# Fitting a helical minibinder to a clostridial eL8/eL30-family protein

The site on this target, a ribosomal protein eL8/eL30/eS12/Gadd45 domain-containing protein from a Clostridia bacterium, poses a mixed chemical problem. Its helices present both hydrophobic and charged side chains, while a strand between them exposes polar backbone. The binder, 78 residues long, has to cover the greasy surface while accommodating polar groups that would otherwise face water.

Target sequence: MIKQLWSNYENNLLKSPLKKIEALIGFATKAGKVVSGDQAVKAKLRHGTVRLLILAEDASQEITEYYCFKGLELGIPVIVSGTKLELGLAAGKSQRAVIGIMDKGFASSILKQVRENVVMD

Starting binder: DKEIAFSLLSIFFRLLKKLEKKYKKNPSEKSEELIKEFKELFEELIEIVKKAEDDEDFDFEQVKKLLEEAFKIVRKFQ

The two are predicted to dock like this:
């Protein structure tokens, strides 16, 4: 059990998907389908246009808890991927603790990367 | 649905990683026990995700409770 959890971690489920996830965020940014930053994301959540929330691994615990529960409440998937710097760069901005993907296609592609790298056992 | 279940696996992996990093810096019997509790919650989530793959019902209330308990443990790490 413990070895299996650590095997998933050592297989870089989070490292490998990060590069592919960053590329997909970049394409979504070029398509105008990304919102970034706490206040802007909250506004888009109220309008029902966000399809996926991505949190930085170095986001504060307060931000992490808020978006995890908000996503569950609204039926929006939430993942943690990349640092604030990496997410900001992918979104064409400075450091960002949270970004929202506003396109179902890009959101599905990103989630597919997460799903394909998660070991079920 | 399945997308939400799998996204939660990513969250639990990241939270566990943070807890173990903190434990490494300041080991204690309390923090070791809290990590064991977190891992038990994670095992429950894995079973829920497995059932969701087989088109079984996704128990939103059970998942919400697991997430609540997971963050309780995170807060106890100071």
């Amino acid at each position: 059990m413990i070895k299996q959890l650590w095997s998933n971690y050592e297989n870089n489920l989070l490292k490998s998907p990060l590069k592919k996830i960053e590329a997909l965020i970049g394409f979504a940014t070029k398509a105008g389908k990304v919102v970034s930053g706490d206040q802007a994301v909250k506004a888009k959540l109220r309008h029902g246009t966000v399809r996926l929330l991505i949190l930085a691994e170095d986001a504060s615990q307060e931000i992490t808890e808020y978006y995890c529960f908000k996503g569950l409440e609204l039926g929006i998937p939430v993942i943690v991927s990349g640092t604030k710097l990496e997410l900001g760069l992918a979104a064409g901005k400075s450091q960002r603790a949270v970004i929202g993907i506003m396109d179902k296609g890009f959101a599905s592609s990103i989630l597919k990367q997460v799903r394909e790298n998660v070991v079920m056992d | 649905d399945k997308e939400i279940a799998f996204s939660l696996l990513s969250i639990f992996f990241r939270l566990l990683k943070k807890l173990e990093k903190k434990y490494k810096k300041n080991p204690s019997e309390k923090s070791e026990e809290l990590i064991k509790e977190f891992k038990e919650l994670f095992e429950e989530l894995i079973e829920i995700v497995k059932k969701a793959e087989d088109d079984e019902d996704f128990d939103f209330e059970q998942v919400k409770k697991l997430l609540e308990e997971a963050f309780k443990i995170v807060r106890k790490f100071q």

All structures and outcomes here are computed predictions, and none comes from an experiment. Each step makes replacements in the template, the best design so far, and is judged against it.

## Helix 1 along the target strand

Step 1 makes S10→N in binder helix 1, where serine only grazes target I79, V80 and V114. The variant gains predicted affinity and becomes the template. Asparagine rests against target I79 and hydrogen-bonds to the V80 backbone, while binder F6 picks up target V118. The longer amide probably reaches a backbone group that serine cannot.

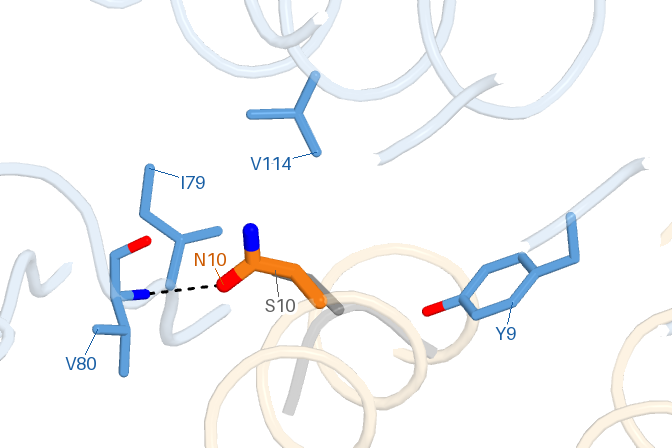
S10→N near target Y9, I79, V80 and V114, with the old side chain gray, the new one orange and target residues blue. Each close-up shows one of several predicted models, with close polar atoms joined by dashes; the text follows the consensus of the predictions, so the two can differ.

Step 2 tries I4→M, replacing an isoleucine that lies against target G75, I76 and P77. With this replacement, binding is expected to persist about unchanged, so the template stays. Methionine also reaches target L72, but its flexibility may offset the added contact.

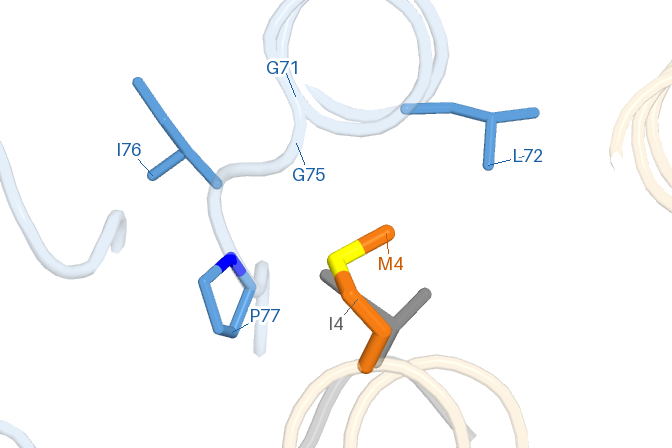
I4→M beside target L72, G75, I76 and P77.

## The acidic rim and the target's N-terminal helix

Step 3 combines K18→R, F42→W and R75→Q, one in each binder helix. In the template, K18 hydrogen-bonds to the backbone of target E57, F42 leans on target W6 and Y9, and R75 forms a salt bridge with target E65. Relative to the template, the combination is predicted to bind worse, and it is dropped. Binder R18 and W42 keep their predecessors' partners, but Q75 merely brushes target Q61. The lost bridge is a plausible cause, although binder R14 gains one with target E57 and no replacement is tested alone.

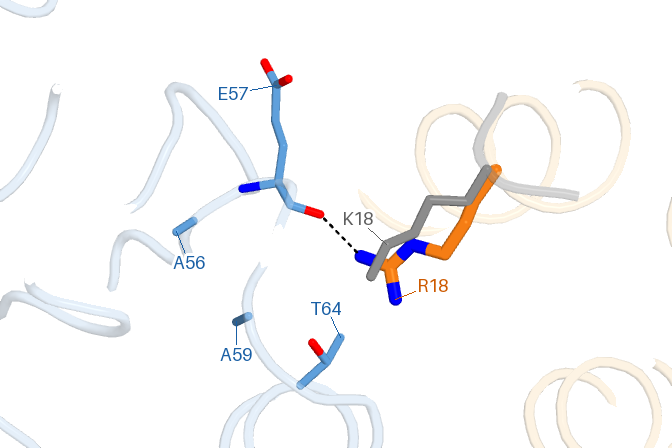
K18→R near target A56, E57, A59 and T64.

Step 4 makes I46→Q in helix 2, where isoleucine touches target L5. This variant is predicted to be about as effective a binder as the template and is not kept. Glutamine gives up that contact and only skims target I2 and W6, which suggests that the position contributes little.

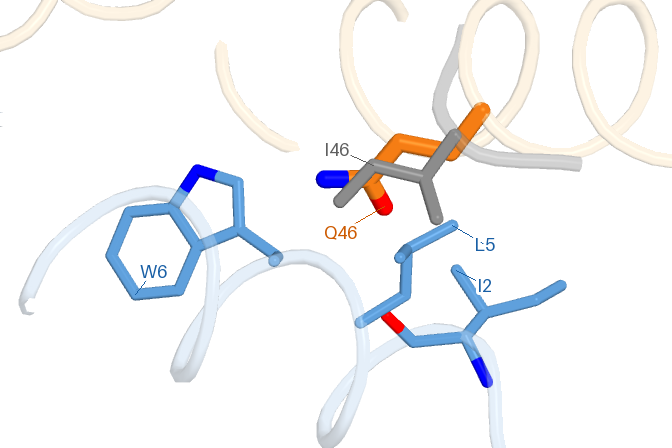
I46→Q beside target I2, L5 and W6.

## The target's central helix and adjoining loop

Step 5 introduces I4→F at the isoleucine facing target G75, I76 and P77. The variant's modelled affinity appears much the same as the template's, and isoleucine stays. Like methionine, phenylalanine adds target L72, so this spot seems to accept various hydrophobic shapes without rewarding extra reach.

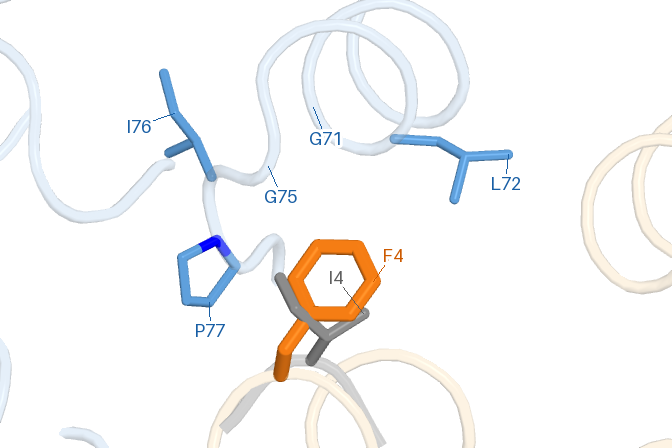
I4→F beside target L72, G75, I76 and P77.

Step 6 makes F71→H in helix 3, where the phenyl ring spans target T64, E65, C68 and F69. Swapping in histidine is expected to leave a weaker binder, so phenylalanine remains. Histidine holds only target E65 and F69. Its smaller, more polar ring presumably covers this helical face less well.

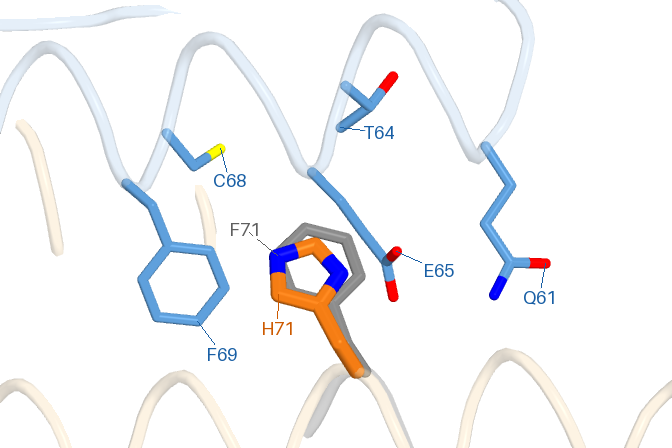
F71→H against target T64, E65, C68 and F69.

Step 7 joins K50→W in helix 2 with K64→Q and L67→W in helix 3. The original residues touch target L5, target L72, and target C68 and F69, respectively. The variant loses a great deal of predicted affinity and is discarded. It cannot be placed reliably on the target, so no new contacts explain the loss. Crowding by either tryptophan is conceivable, but the effects cannot be separated.

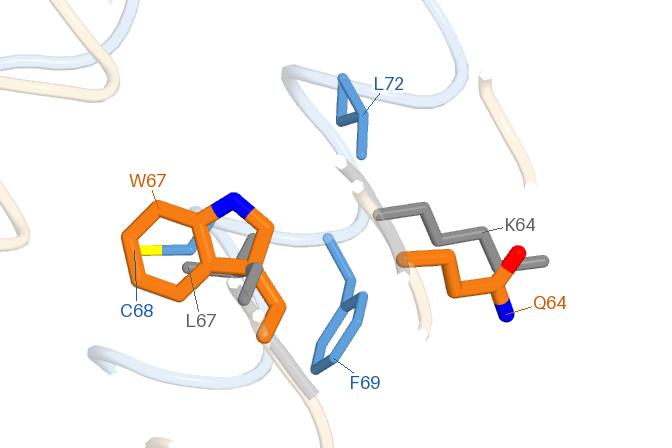
L67→W and K64→Q with target C68, F69 and L72.

## The aromatic patch and the strand

Step 8 tries F42→M, replacing the helix 2 ring that meets target W6 and Y9. When it is applied, predicted binding holds roughly steady, and the template is unchanged. Methionine keeps only target W6, while binder L16 and E20 take up contact with target Y9, the glutamate adding a hydrogen bond. These neighbours may compensate for the missing ring.

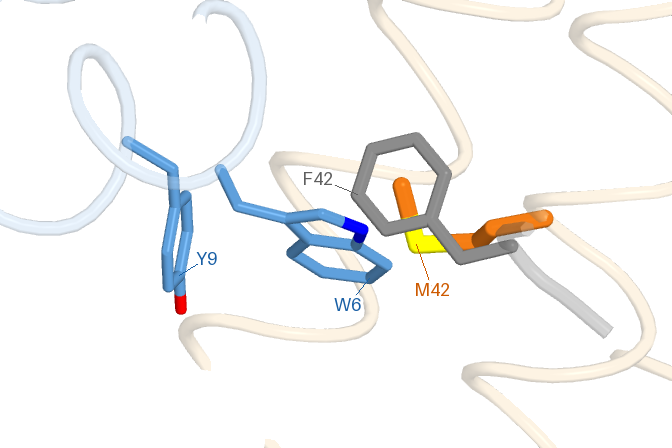
F42→M beside target W6 and Y9.

Step 9 makes S7→L in helix 1. The serine nestles against target P77 and V78 and hydrogen-bonds to the V78 backbone. The leucine variant is predicted to bind far worse than the template and is set aside. Leucine touches target P77 and I79, and the hydrogen bond is gone. Binder E3 trades target L111 for a salt bridge with R115, and binder F6 loses target R115 and V119. The added bulk probably shifts the helix in its seat.

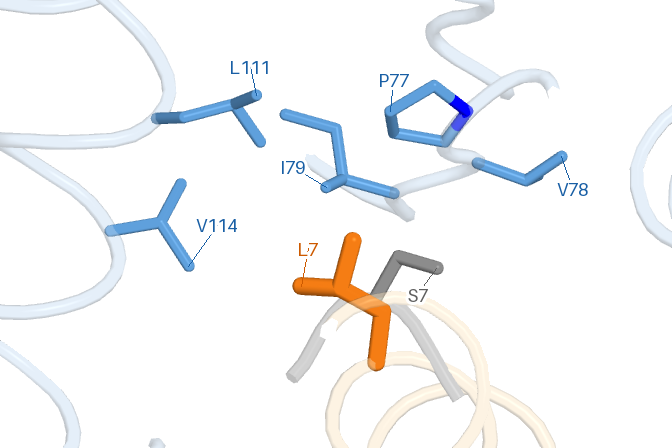
S7→L among target P77, V78, I79, L111 and V114.

Step 10 combines L9→F, E53→L and E68→Y, in helices 1, 2 and 3. Binder L9 meets target Y9 through packing and a backbone hydrogen bond, E53 hardly reaches target V119, and E68 lies on target F69. The variant is modelled as an about equally effective binder and is not adopted. Binder F9 contacts target L5, Y9 and V118 without the hydrogen bond, L53 settles on target V119, and Y68 keeps target F69. Gains and losses may cancel.

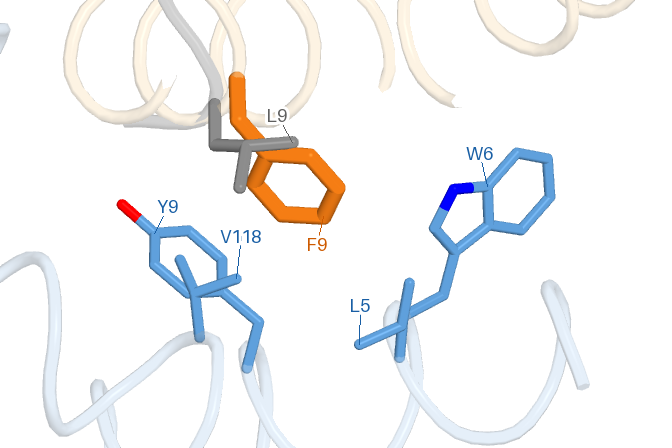
L9→F among target L5, W6, Y9 and V118.

Step 11 applies S7→W to the serine that sits on target P77 and bonds to the V78 backbone. Compared with the template's, the variant's computed affinity is far lower, and it goes no further. Tryptophan spreads over target G71, L72, P77 and V78 but makes no hydrogen bond. Binder E3 gains a bridge to target R115, while binder I4 loses target G75 and P77. Again, a large side chain seems to dislodge its neighbours.

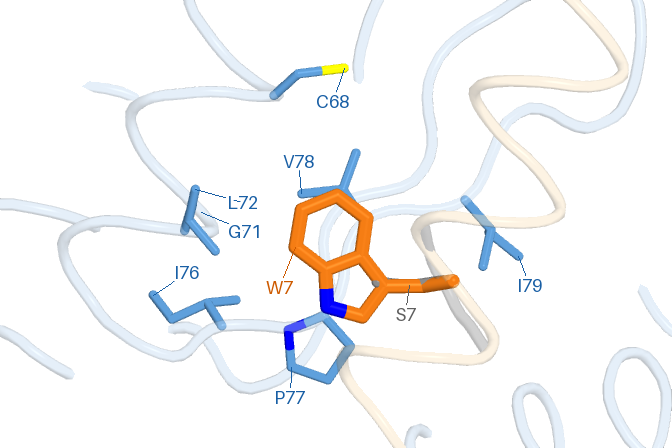
S7→W near target G71, L72, P77 and V78.

Step 12 makes S7→G at the same serine, over target P77 and V78. Swapping in glycine is expected to leave an about equally good binder, and the template stands. Glycine only grazes target V78 and I79, while binder E3 gains target P77 and binder F6 loses target V119. The hydrogen bond thus looks dispensable, pointing to size as the trouble with leucine and tryptophan.

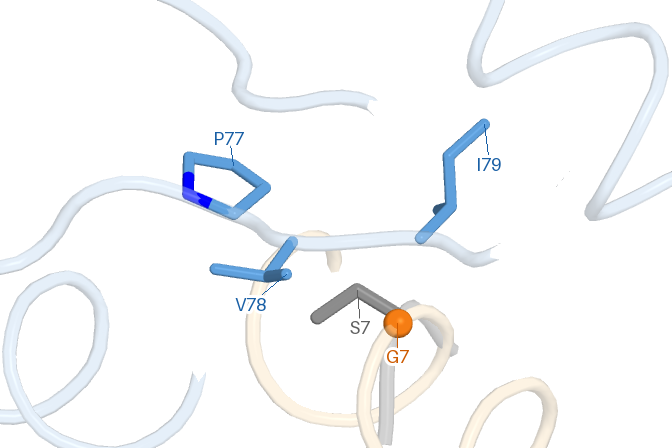
S7→G over target P77, V78 and I79.

Step 13 brings together S7→A and I11→V in helix 1 and F60→K in helix 3. Beside the serine on the strand, binder I11 touches target C68, V78 and I79, while binder F60 rests on target L72. The variant gains predicted affinity, and all three replacements enter the template. Alanine touches target P77, and the valine and lysine keep their predecessors' partners. Binder E3 now bridges to target R115, I4 reaches target L72, and F6 exchanges target V119 for V114. Compact side chains may let helix 1 seat better, though no single replacement can be credited.

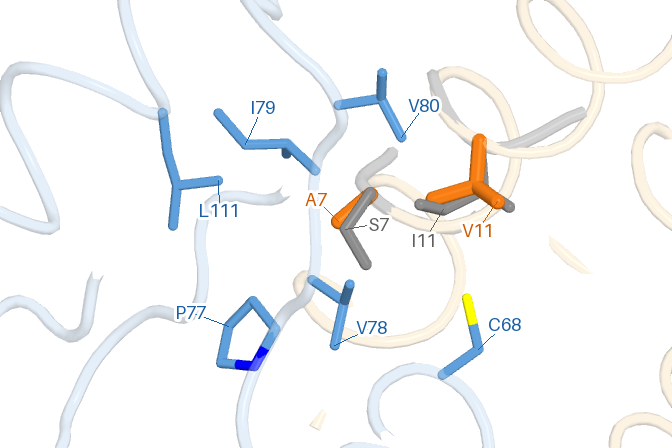
I11→V and S7→A near target C68, P77, V78 and I79.

## The target's C-terminal region and charged edges

Step 14 combines F6→Y, I46→Q and K64→D. Binder F6 sits among target V114, R115, V118 and M120, I46 touches target L5, and K64 lies across target F69 and L72. With these replacements, binding is expected to weaken sharply, and none is kept. No dependable bound structure emerges to show why. Since I46→Q alone is tolerated in an earlier template, suspicion falls on tyrosine's hydroxyl in a largely hydrophobic site, the short, charged aspartate, or both.

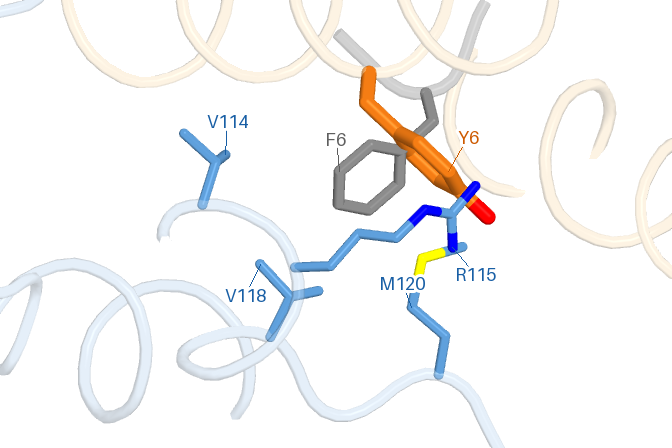
F6→Y, laid onto the earlier design's pose, with target V114, R115, V118 and M120.

Step 15 makes E3→D near the start of helix 1, where glutamate forms a salt bridge with target R115. Relative to the template, the variant is predicted to bind about the same, and glutamate stays. Aspartate preserves the bridge and touches target L111, so either length of acid seems to serve.

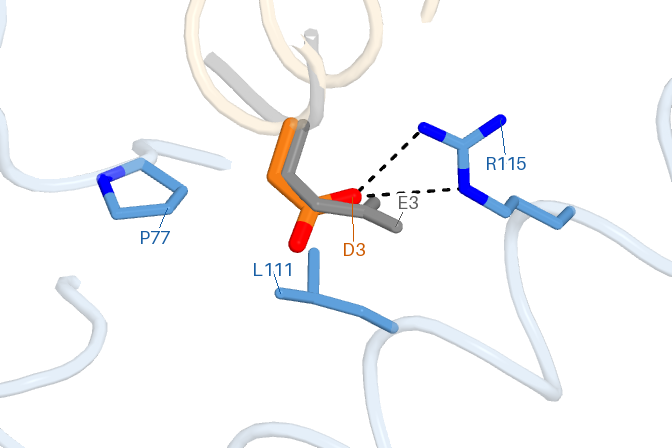
E3→D near target P77, L111 and R115.

Step 16 tries R14→K farther along helix 1, where arginine lies against target V80. This variant is computed to be about as effective a binder as the template and is not carried forward. Lysine keeps that contact and adds a salt bridge to target E57. The bridge may be worth little because water competes for both charges.

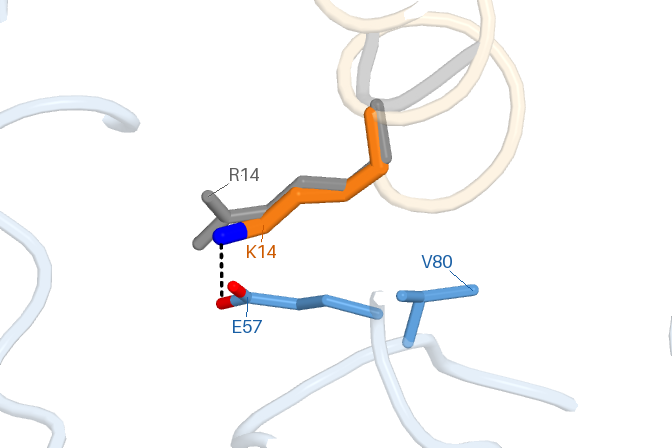
R14→K beside target E57 and V80.

## The interface as a whole

The best design is the template from step 13, carrying S7→A, S10→N, I11→V and F60→K. It is predicted to bind far better than the starting binder, with a confidently modelled interface.

Final binder: DKEIAFALLNVFFRLLKKLEKKYKKNPSEKSEELIKEFKELFEELIEIVKKAEDDEDFDKEQVKKLLEEAFKIVRKFQ

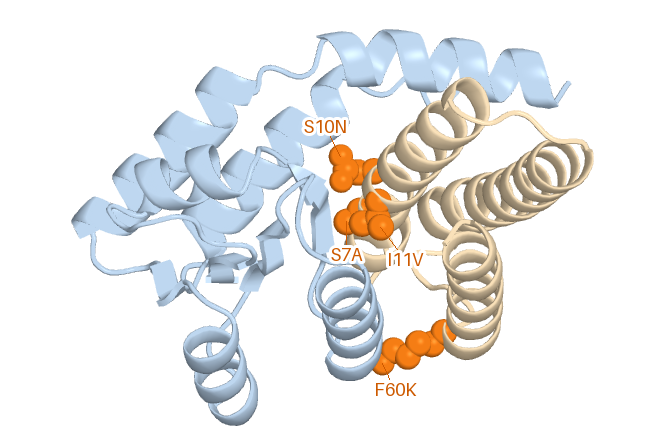
The final complex, with the target pale blue, the binder pale orange and side chains that differ from the start as orange spheres.

The predictions favor a binder whose helix 1 lies close along the target strand. That means a small residue at binder position 7 and asparagine at 10 to reach the backbone of target V80, the only improvement traced to a single replacement. Valine at binder position 11 and lysine at 60 are supported only together with alanine at 7. On helix 3, phenylalanine is favored over histidine at 71. Binder F6, K64, L67 and the R75 salt bridge are prudent to keep, though that evidence comes from combined replacements.

Binder positions 3, 4, 14, 42 and 46 tolerate the alternatives tried singly, and an extra contact there need not raise predicted affinity. The clearest thing to avoid is bulk at binder position 7.